The target is an acetyltransferase from Bacillota.

Target sequence: MEDKLEYKITYGKENFTDARLIRQHVFVEEQGFENEFDEIDEYAYHLVIYQNDKAIATGRMYEKDQETMILGRIATIKECRKIGLGSKIVLRLENEAKQLGYITTQLSAQQRAQGFYEKLGYQTQGEVYYDEWCPHVTMEKLL

Starting binder: SREELLALLGELRRAKREAFPDSTSDPSRELSRGIFSGRITSPEDMERALREAGDYDALAVLRAIRQ

The two are predicted to dock like this:
């Protein structure tokens, strides 16, 4: 039997707890980022994937401009990383952005994850830059 | 439903961009906040929210979509 995945989208800080906890665990505790949470969370869409009522992956998106949605904060809990949840998060956010009338998605990828996003149809835009110690590159996809 | 309201918001965004390309107002945050909080549960609620925000370009577009 294949476990059922449930997708939940919320807006702003309403029902933000599960997304916050995953991001705290993955980005702050595991990866050591110090500036994980910002005011963008107040006007972003937050996606959480649940398996058997357990929150196992998250991502967020917010408007850059009238045509572009920014994706970010994409994380999967460690024990669930073998089943492609990262791509499920990205693809679901893309579909939601398209239904909301946006035509482009953009994201800041950790450089070592560039290949992952390329397989999803993203192309690099601009130069590598650093977020704390971690090199990043901006990537973009036409929806 | 919430899905239907979000789809209507998407249609509104697309149509407003075409009808008013120079408009600086963006109703998405207020409408999303209302939809997810339960304050907006119908297209009529969306019209009311746009009127209260003074976004008359978006209101005109939404009314045109609904005809």
């Amino acid at each position: 039997m294949e476990d059922k995945l449930e997708y939940k989208i919320t807006y702003g800080k309403e029902n933000f707890t599960d997304a916050r906890l995953i991001r705290q665990h993955v980005f702050v505790e595991e990866q050591g980022f110090e500036n994980e949470f910002d005011e963008i969370d107040e006007y972003a869409y937050h996606l959480v994937i649940y398996q058997n009522d357990k929150a196992i992956a998250t991502g967020r998106m917010y408007e850059k401009d009238q045509e572009t949605m920014i994706l970010g904060r994409i994380a999967t809990i460690k024990e669930c990383r073998k089943i492609g949840l990262g791509s499920k998060i990205v693809l679901r956010l893309e579909n939601e952005a398209k239904q909301l009338g946006y035509i482009t998605t953009q994201l800041s990828a950790q450089q070592r994850a560039q290949g992952f996003y390329e397989k999803l149809g993203y192309q690099t835009q601009g130069e590598v830059y650093y977020d704390e110690w971690c090199p990043h590159v901006t990537m973009e996809k036409l929806l | 439903s919430r899905e239907e309201l979000l789809a209507l918001l998407g249609e509104l965004r697309r149509a407003k961009r075409e009808a008013f390309p120079d408009s600086t107002s963006d109703p998405s945050r207020e409408l999303s906040r209302g939809i997810f909080s339960g304050r907006i549960t119908s297209p009529e609620d969306m019209e009311r929210a746009l009127r209260e925000a003074g976004d008359y370009d978006a209101l005109a577009v939404l009314r045109a979509i609904r005809q």

Every structure and outcome here is a computational prediction, and none has been confirmed by experiment.

What do Ala7→Tyr and Gly10→Leu, made together in the binder's first helix, do to binding? Ala7 just brushes the target's Gln99, while Gly10 grazes its Gln99, Leu100 and Gly101. Predicted binding falls sharply, so the starting design remains the parent, the best design so far, on which each step builds. The variant has no reliable docking position. There may be too little room for bulky side chains here, though we cannot blame either substitution alone.

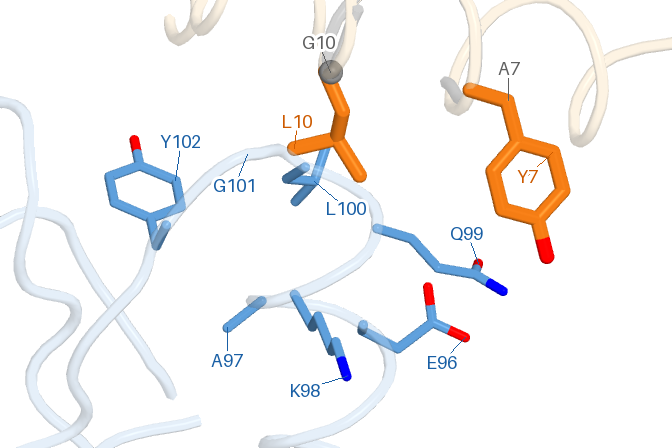
Ala7→Tyr and Gly10→Leu overlaid on the parent's pose near target Gln99, Leu100 and Gly101, with old side chains gray, new ones orange and target residues blue. Each close-up shows one of several predicted models, with close polar atoms joined by dashes; a bond that most other predictions lack is treated as absent in the text.

Is Arg2→Tyr a gain-of-affinity substitution? Arg2, at the start of the same helix, lightly touches target Ile9. No, predicted affinity drops steeply, and we keep the parent. No convincing complex emerges, a result that so slight a contact does not explain.

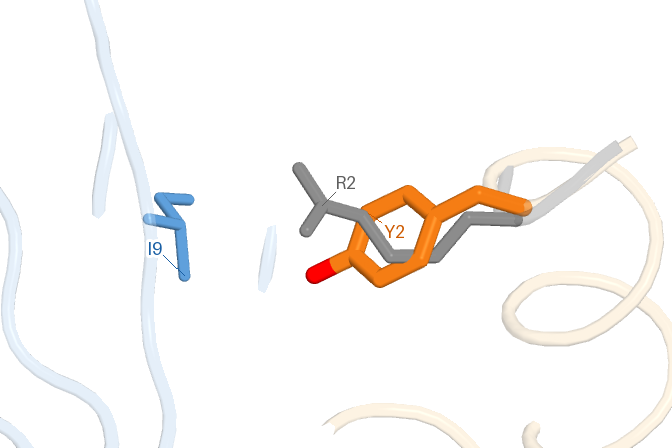
Arg2→Tyr overlaid on the parent's pose beside target Ile9.

Is Leu9→Val likely to harm binding? Leu9, also in the first helix, only grazes target Leu100. Yes, it is predicted to be very harmful, and leucine stays. The binder can no longer be placed with confidence. Valine is shorter and less suited to a helix, so the cost may lie in the binder's own fold.

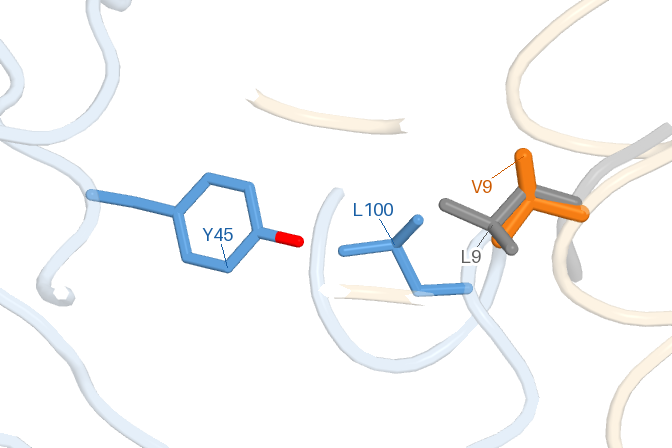
Leu9→Val with target Tyr45 and Leu100.

What follows from pairing Asp26→Asn with Ser32→Thr? Asp26, in a binder loop, sits near the like charge of target Glu63. Ser32, in the second helix, rests against target Tyr11 and Tyr45 and hydrogen-bonds to the latter. Predicted binding is greatly enhanced, and this variant becomes the parent.

Asn26 now hydrogen-bonds to target Glu63 and lies against target Gln66, while Thr32 still meets both tyrosines. The binder's Ser28 also bonds to that glutamate, and its Arg13 and Arg14 settle against target Gly101. In exchange, binder Arg13 gives up a bond to the target's Gln66 backbone, and binder Phe36 leaves target Ile9. Turning a repulsion into a hydrogen bond is a plausible source of the gain, but this step does not separate the two substitutions.

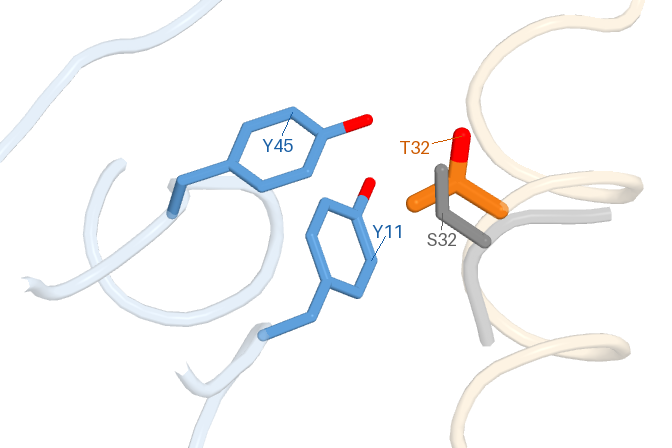
Ser32→Thr with target Tyr11 and Tyr45.

Does Arg13→Tyr raise affinity? From the first helix, Arg13 lies against target Gly101 and Tyr102 and hydrogen-bonds to that tyrosine and to the target's Leu100 backbone. No, modelled affinity is far lower, and the parent stands. The variant finds no dependable pose, perhaps because a rigid ring cannot reproduce arginine's flexible reach and multiple hydrogen-bond donors.

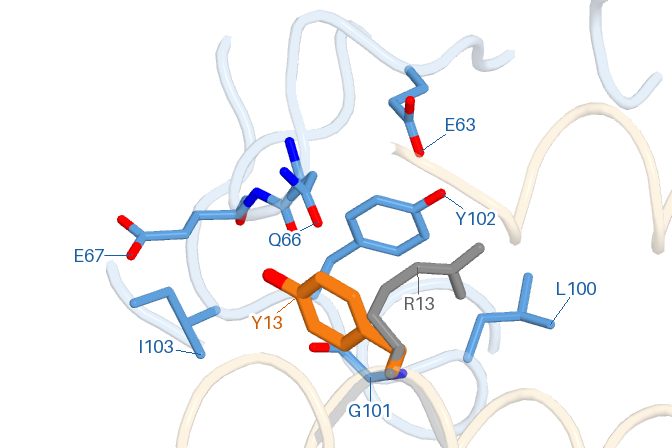
Arg13→Tyr overlaid on the parent's pose near target Leu100, Gly101 and Tyr102.

Would Arg14→Lys hurt binding? Arg14, next along the helix, hydrogen-bonds to the backbone of target Lys98 and touches target Gly101. Yes, it is expected to weaken binding, so arginine stays. Lysine keeps the glycine contact but loses the hydrogen bond, suggesting that positive charge alone cannot replace arginine's guanidinium group.

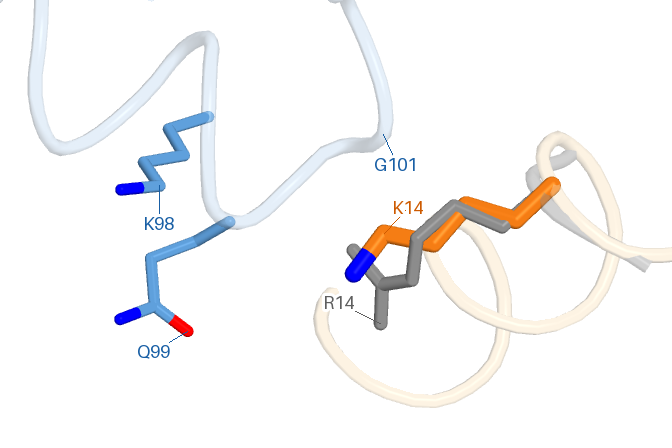
Arg14→Lys with target Lys98, Gln99 and Gly101.

How does binding respond to Arg17→Phe with Ser25→Leu? Arg17, in the first helix, hydrogen-bonds to the target backbone at Gln66 and Gly101 and leans on target Glu67. Ser25, in the binder's loop, skims target Gln66. Predicted binding is much reduced, and the pair is dropped. Phe17 merely rests on target Gln66, Leu25 makes no lasting contact, and binder Arg14 loses its backbone bond. The missing hydrogen bonds probably matter, although the loop substitution may contribute.

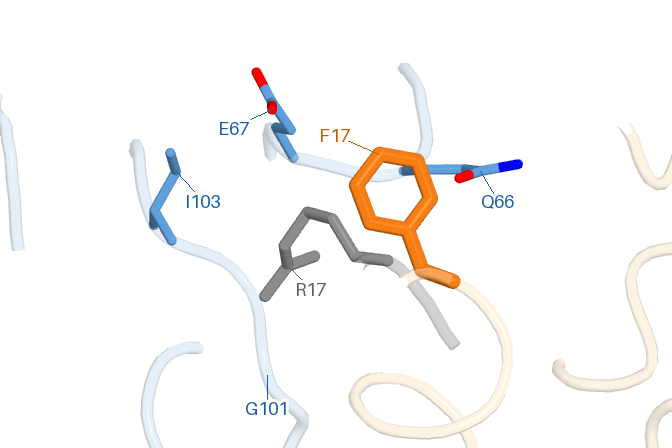
Arg17→Phe with target Gln66, Glu67 and Gly101.

Is there affinity to gain from Arg17→Glu, which reverses the charge of that bridge between target Gln66 and Gly101? No, computed affinity falls a long way, and the parent is retained. Glu17 touches and hydrogen-bonds to target Gln66, but the bridge is gone, as is binder Arg14's backbone bond. A likely reason is that a carboxylate cannot donate hydrogen bonds to backbone carbonyls. Target Glu67 may also repel it.

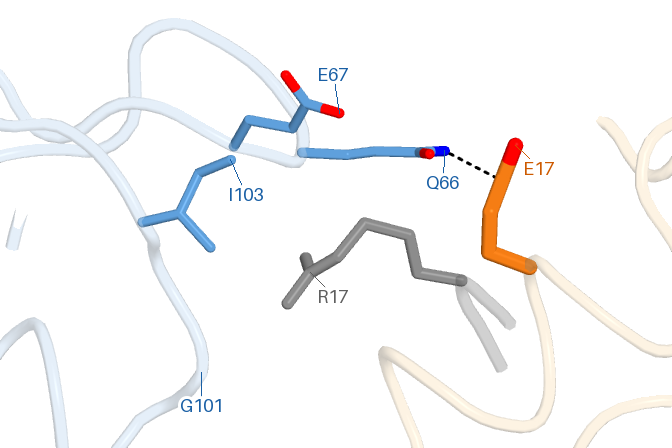
Arg17→Glu with target Gln66, Glu67 and Gly101.

Is Glu4→Arg likely to be harmful? Glu4 lies early in the first helix and has no stable contact with the target. No, it is predicted to be beneficial, and it joins Asn26 and Thr32 in the new parent. Arg4 makes no stable contact either, so contacts do not explain the gain. A more positive binder may simply suit this acidic target.

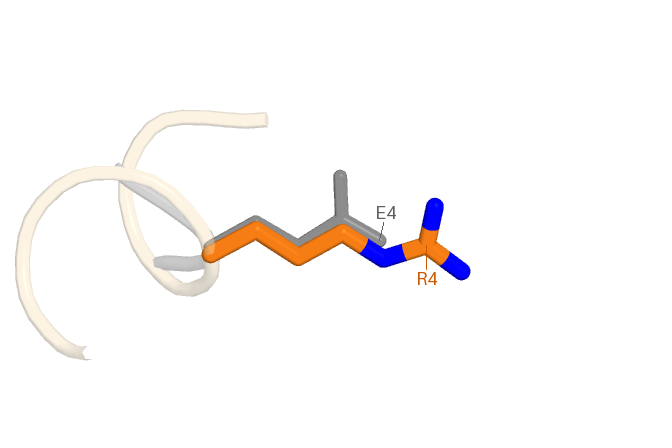
Glu4→Arg, with no target residue close enough to draw.

What is the consequence of Asp22→Asn, at a binder loop position with no persistent target contact? Predicted binding is essentially unaltered, and the parent keeps Asp22. The asparagine does not engage the target either. Removing a negative charge, it seems, does not help everywhere.

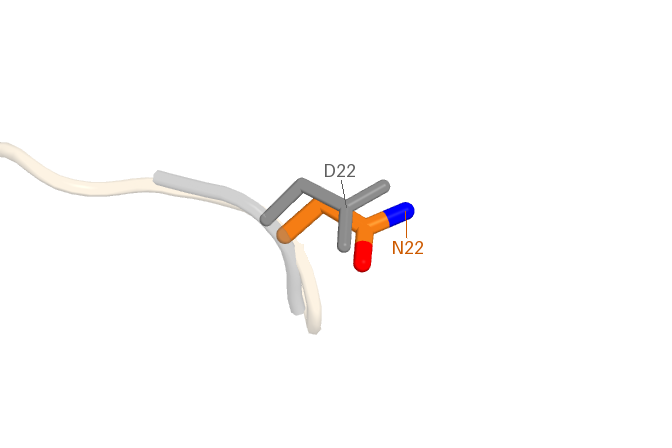
Asp22→Asn, with no target residue within drawing range.

Does Ala53→Ser improve affinity? Ala53 belongs to the binder's third helix and has no regular partner on the target. No, it reduces predicted affinity, and alanine stays. Serine also lacks a partner, so the interface offers no explanation. Its weaker preference for helices might unsettle the fold.

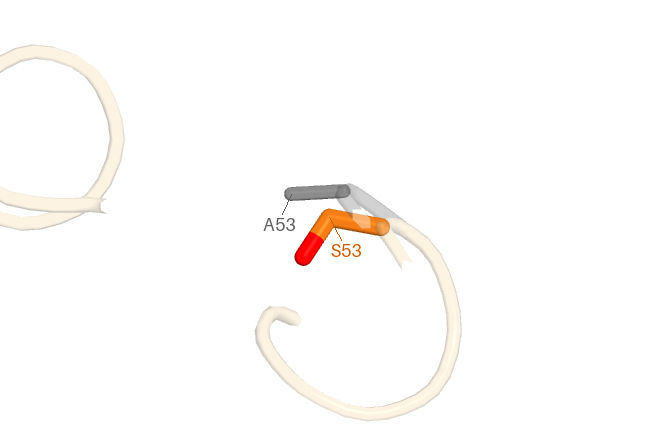
Ala53→Ser, with no target residue near enough to show.

Should we expect harm from Arg17→Ser, at the position that bonds to the target's Gln66 and Gly101 backbone? Yes, the predicted loss is large, and the parent is unchanged. Ser17 scarcely reaches target Gln66, and the binder's Arg13 and Arg14 lose their bonds to target Tyr102 and Lys98, respectively. Aromatic, acidic and small polar replacements have all fared badly, which points to a need for a long hydrogen-bond donor.

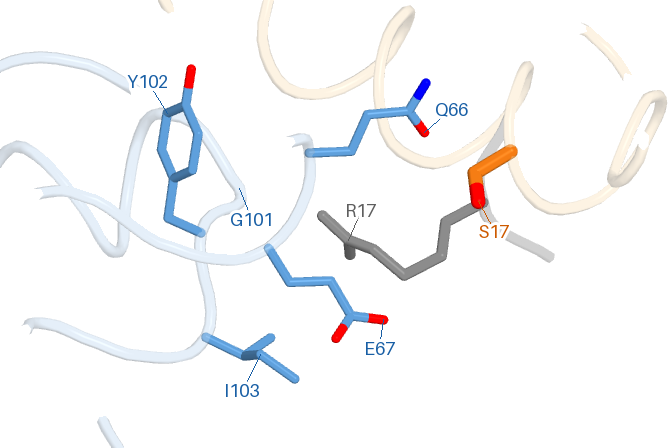
Arg17→Ser with target Gln66, Glu67, Gly101 and Tyr102.

What happens when Arg13→Val comes with Arg29→Tyr? Arg13 holds the target's Leu100 to Tyr102 stretch, and Arg29, in the second helix, lies against target Tyr43. Modelled binding is far weaker, and neither is kept. No trustworthy pose remains. Losing Arg13's hydrogen bonds could account for this, but we cannot judge Tyr29 separately.

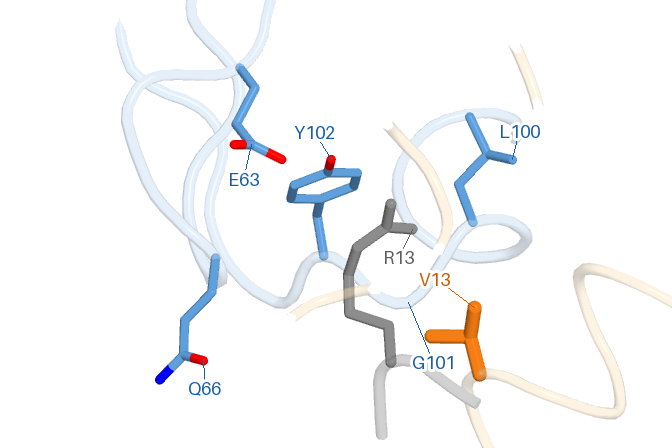
Arg13→Val with target Leu100, Gly101 and Tyr102.

Do Ser25→Val and Arg29→Gln together increase affinity? The serine brushes target Gln66, and the arginine rests on target Tyr43. No, predicted affinity is about the same, so the parent stays. Both new side chains preserve the old contacts, suggesting that neither the hydroxyl nor the positive charge is essential here.

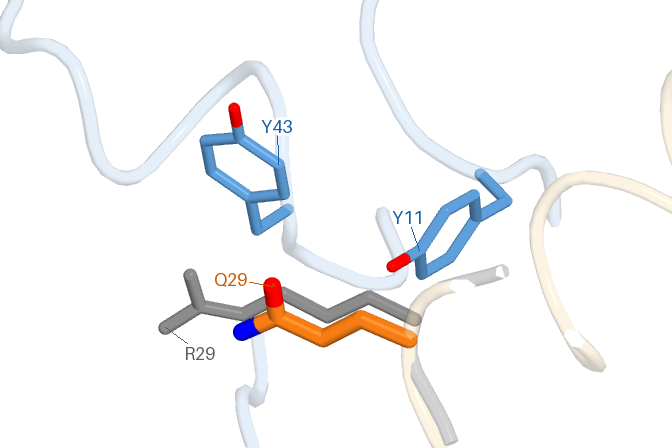
Arg29→Gln with target Tyr11 and Tyr43.

Is Thr32→Val likely to damage binding? In the current parent, Thr32 sits against target Tyr11 and Tyr45 and hydrogen-bonds to the latter. No, it is predicted to be roughly neutral, and threonine is retained. Valine, similar in shape, meets both rings without the hydrogen bond, while binder Arg14 slips off target Gly101. Packing seems to matter more than the hydroxyl at this position.

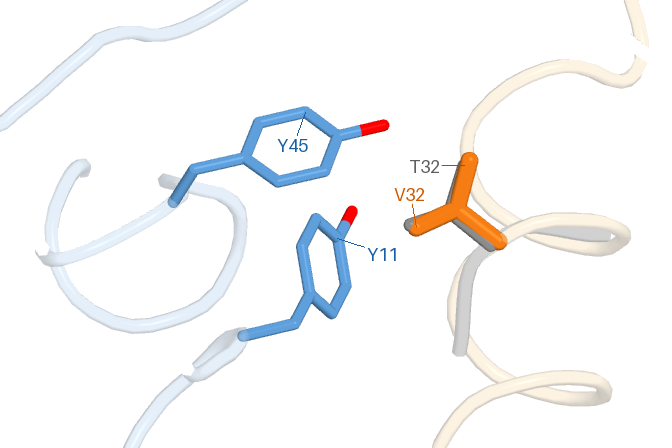
Thr32→Val with target Tyr11 and Tyr45.

How do Arg14→His and Lys16→Leu, both in the first helix, affect binding? Arg14 bonds to the target's Lys98 backbone and touches its Gly101, while Lys16 grazes its Gln66. Computed binding is greatly reduced, and the pair is discarded. Neither new residue holds a target contact. Binder Arg13 trades its bond to target Tyr102 for a salt bridge with target Glu63 and a bond to the target's Gln66 backbone, which binder Arg17 releases. The arginines may work as a network, though either substitution could have disturbed it.

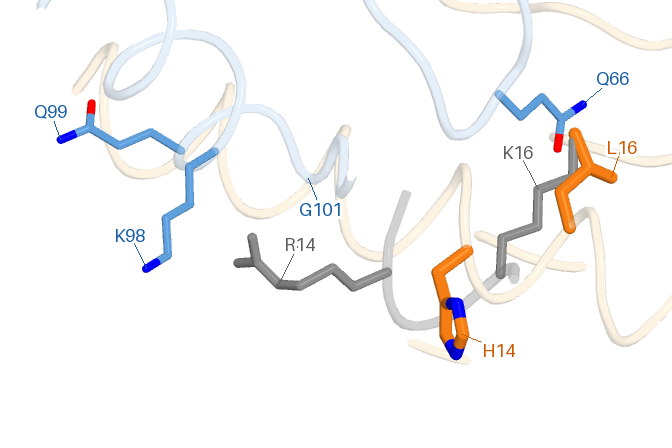
Arg14→His and Lys16→Leu with target Gln66, Lys98 and Gly101.

Is Arg13→Trp with Thr32→Trp a gain in affinity? Arg13 bonds to target Leu100 and Tyr102, and Thr32 nestles against target Tyr11 and Tyr45. No, expected affinity drops heavily, and we keep the parent. The variant cannot be docked reliably. Large rings could crowd either patch, and Arg13's bonds are presumably lost too.

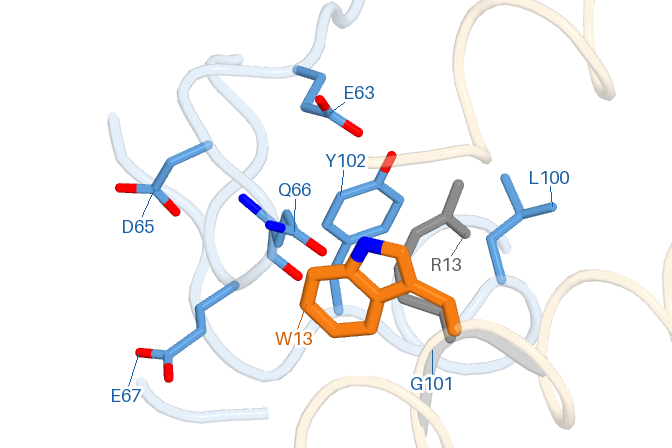
Arg13→Trp overlaid on the parent's pose near target Glu63, Gln66, Leu100 and Tyr102.

Would Arg13→Thr, on its own, be harmful where arginine bonds to target Leu100 and Tyr102? Yes, it is predicted to be severely harmful, and arginine stays. Thr13 touches only target Gly101, and binder Arg33 loses a bond to the target's Glu42 backbone. New contacts from binder Ser28 to target Tyr102 and from binder Phe36 to target Ile9 do not compensate. With small and large replacements both faring poorly, arginine's combination of reach and hydrogen bonding is probably what counts.

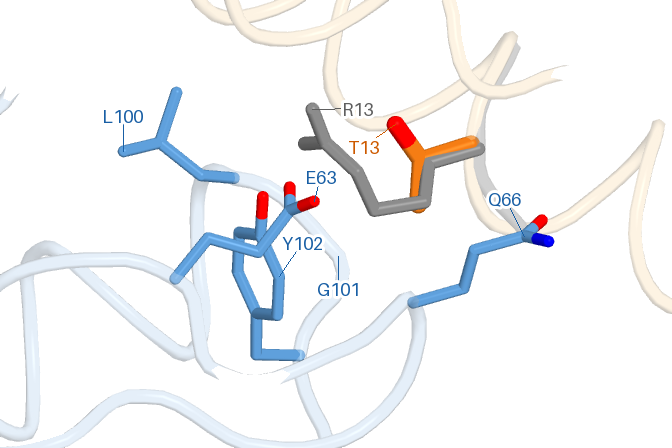
Arg13→Thr with target Leu100, Gly101 and Tyr102.

What does Phe36→Arg mean for binding? Phe36, in the second helix, lies across target Thr10, Tyr11 and Tyr45. Predicted binding is far poorer, and the parent stands. No credible pose is found, probably because a flexible, charged side chain is a poor substitute for a hydrophobic ring on this aromatic surface.

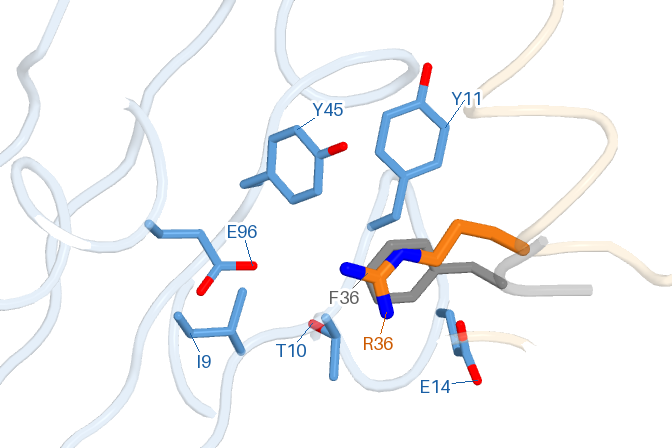
Phe36→Arg with target Thr10, Tyr11 and Tyr45.

The best design overall carries Glu4→Arg, Asp26→Asn and Ser32→Thr, and is predicted to bind far better than the start, with a confidently modelled interface.

Final binder: SRERLLALLGELRRAKREAFPDSTSNPSRELTRGIFSGRITSPEDMERALREAGDYDALAVLRAIRQ

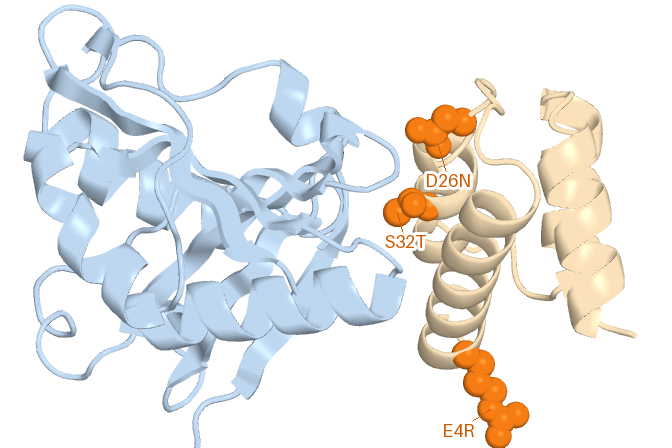
The whole final complex, with the target pale blue, the binder pale orange and the side chains that differ from the start as orange spheres.

So what does this target want from a binder? The predictions favor arginines at binder positions 13, 14 and 17, donating hydrogen bonds to the target backbone at Lys98, Leu100, Gly101 and Gln66. Against target Tyr11 and Tyr45, they favor phenylalanine at binder position 36 and a compact threonine or valine at 32. Near target Glu63 they favor neutral hydrogen-bonding partners, the binder's Asn26 and Ser28, although Asn26 was only introduced together with Thr32. Arginine at position 4 helps without a steady contact, and positions 22, 25 and 29 tolerate some change.

The predictions argue against replacing the three anchoring arginines, putting a positive charge at binder position 36, or adding bulk at 7 and 10 together. They also favor keeping the binder's Arg2, Leu9 and Ala53, since a residue with little or no target contact is not necessarily free to change.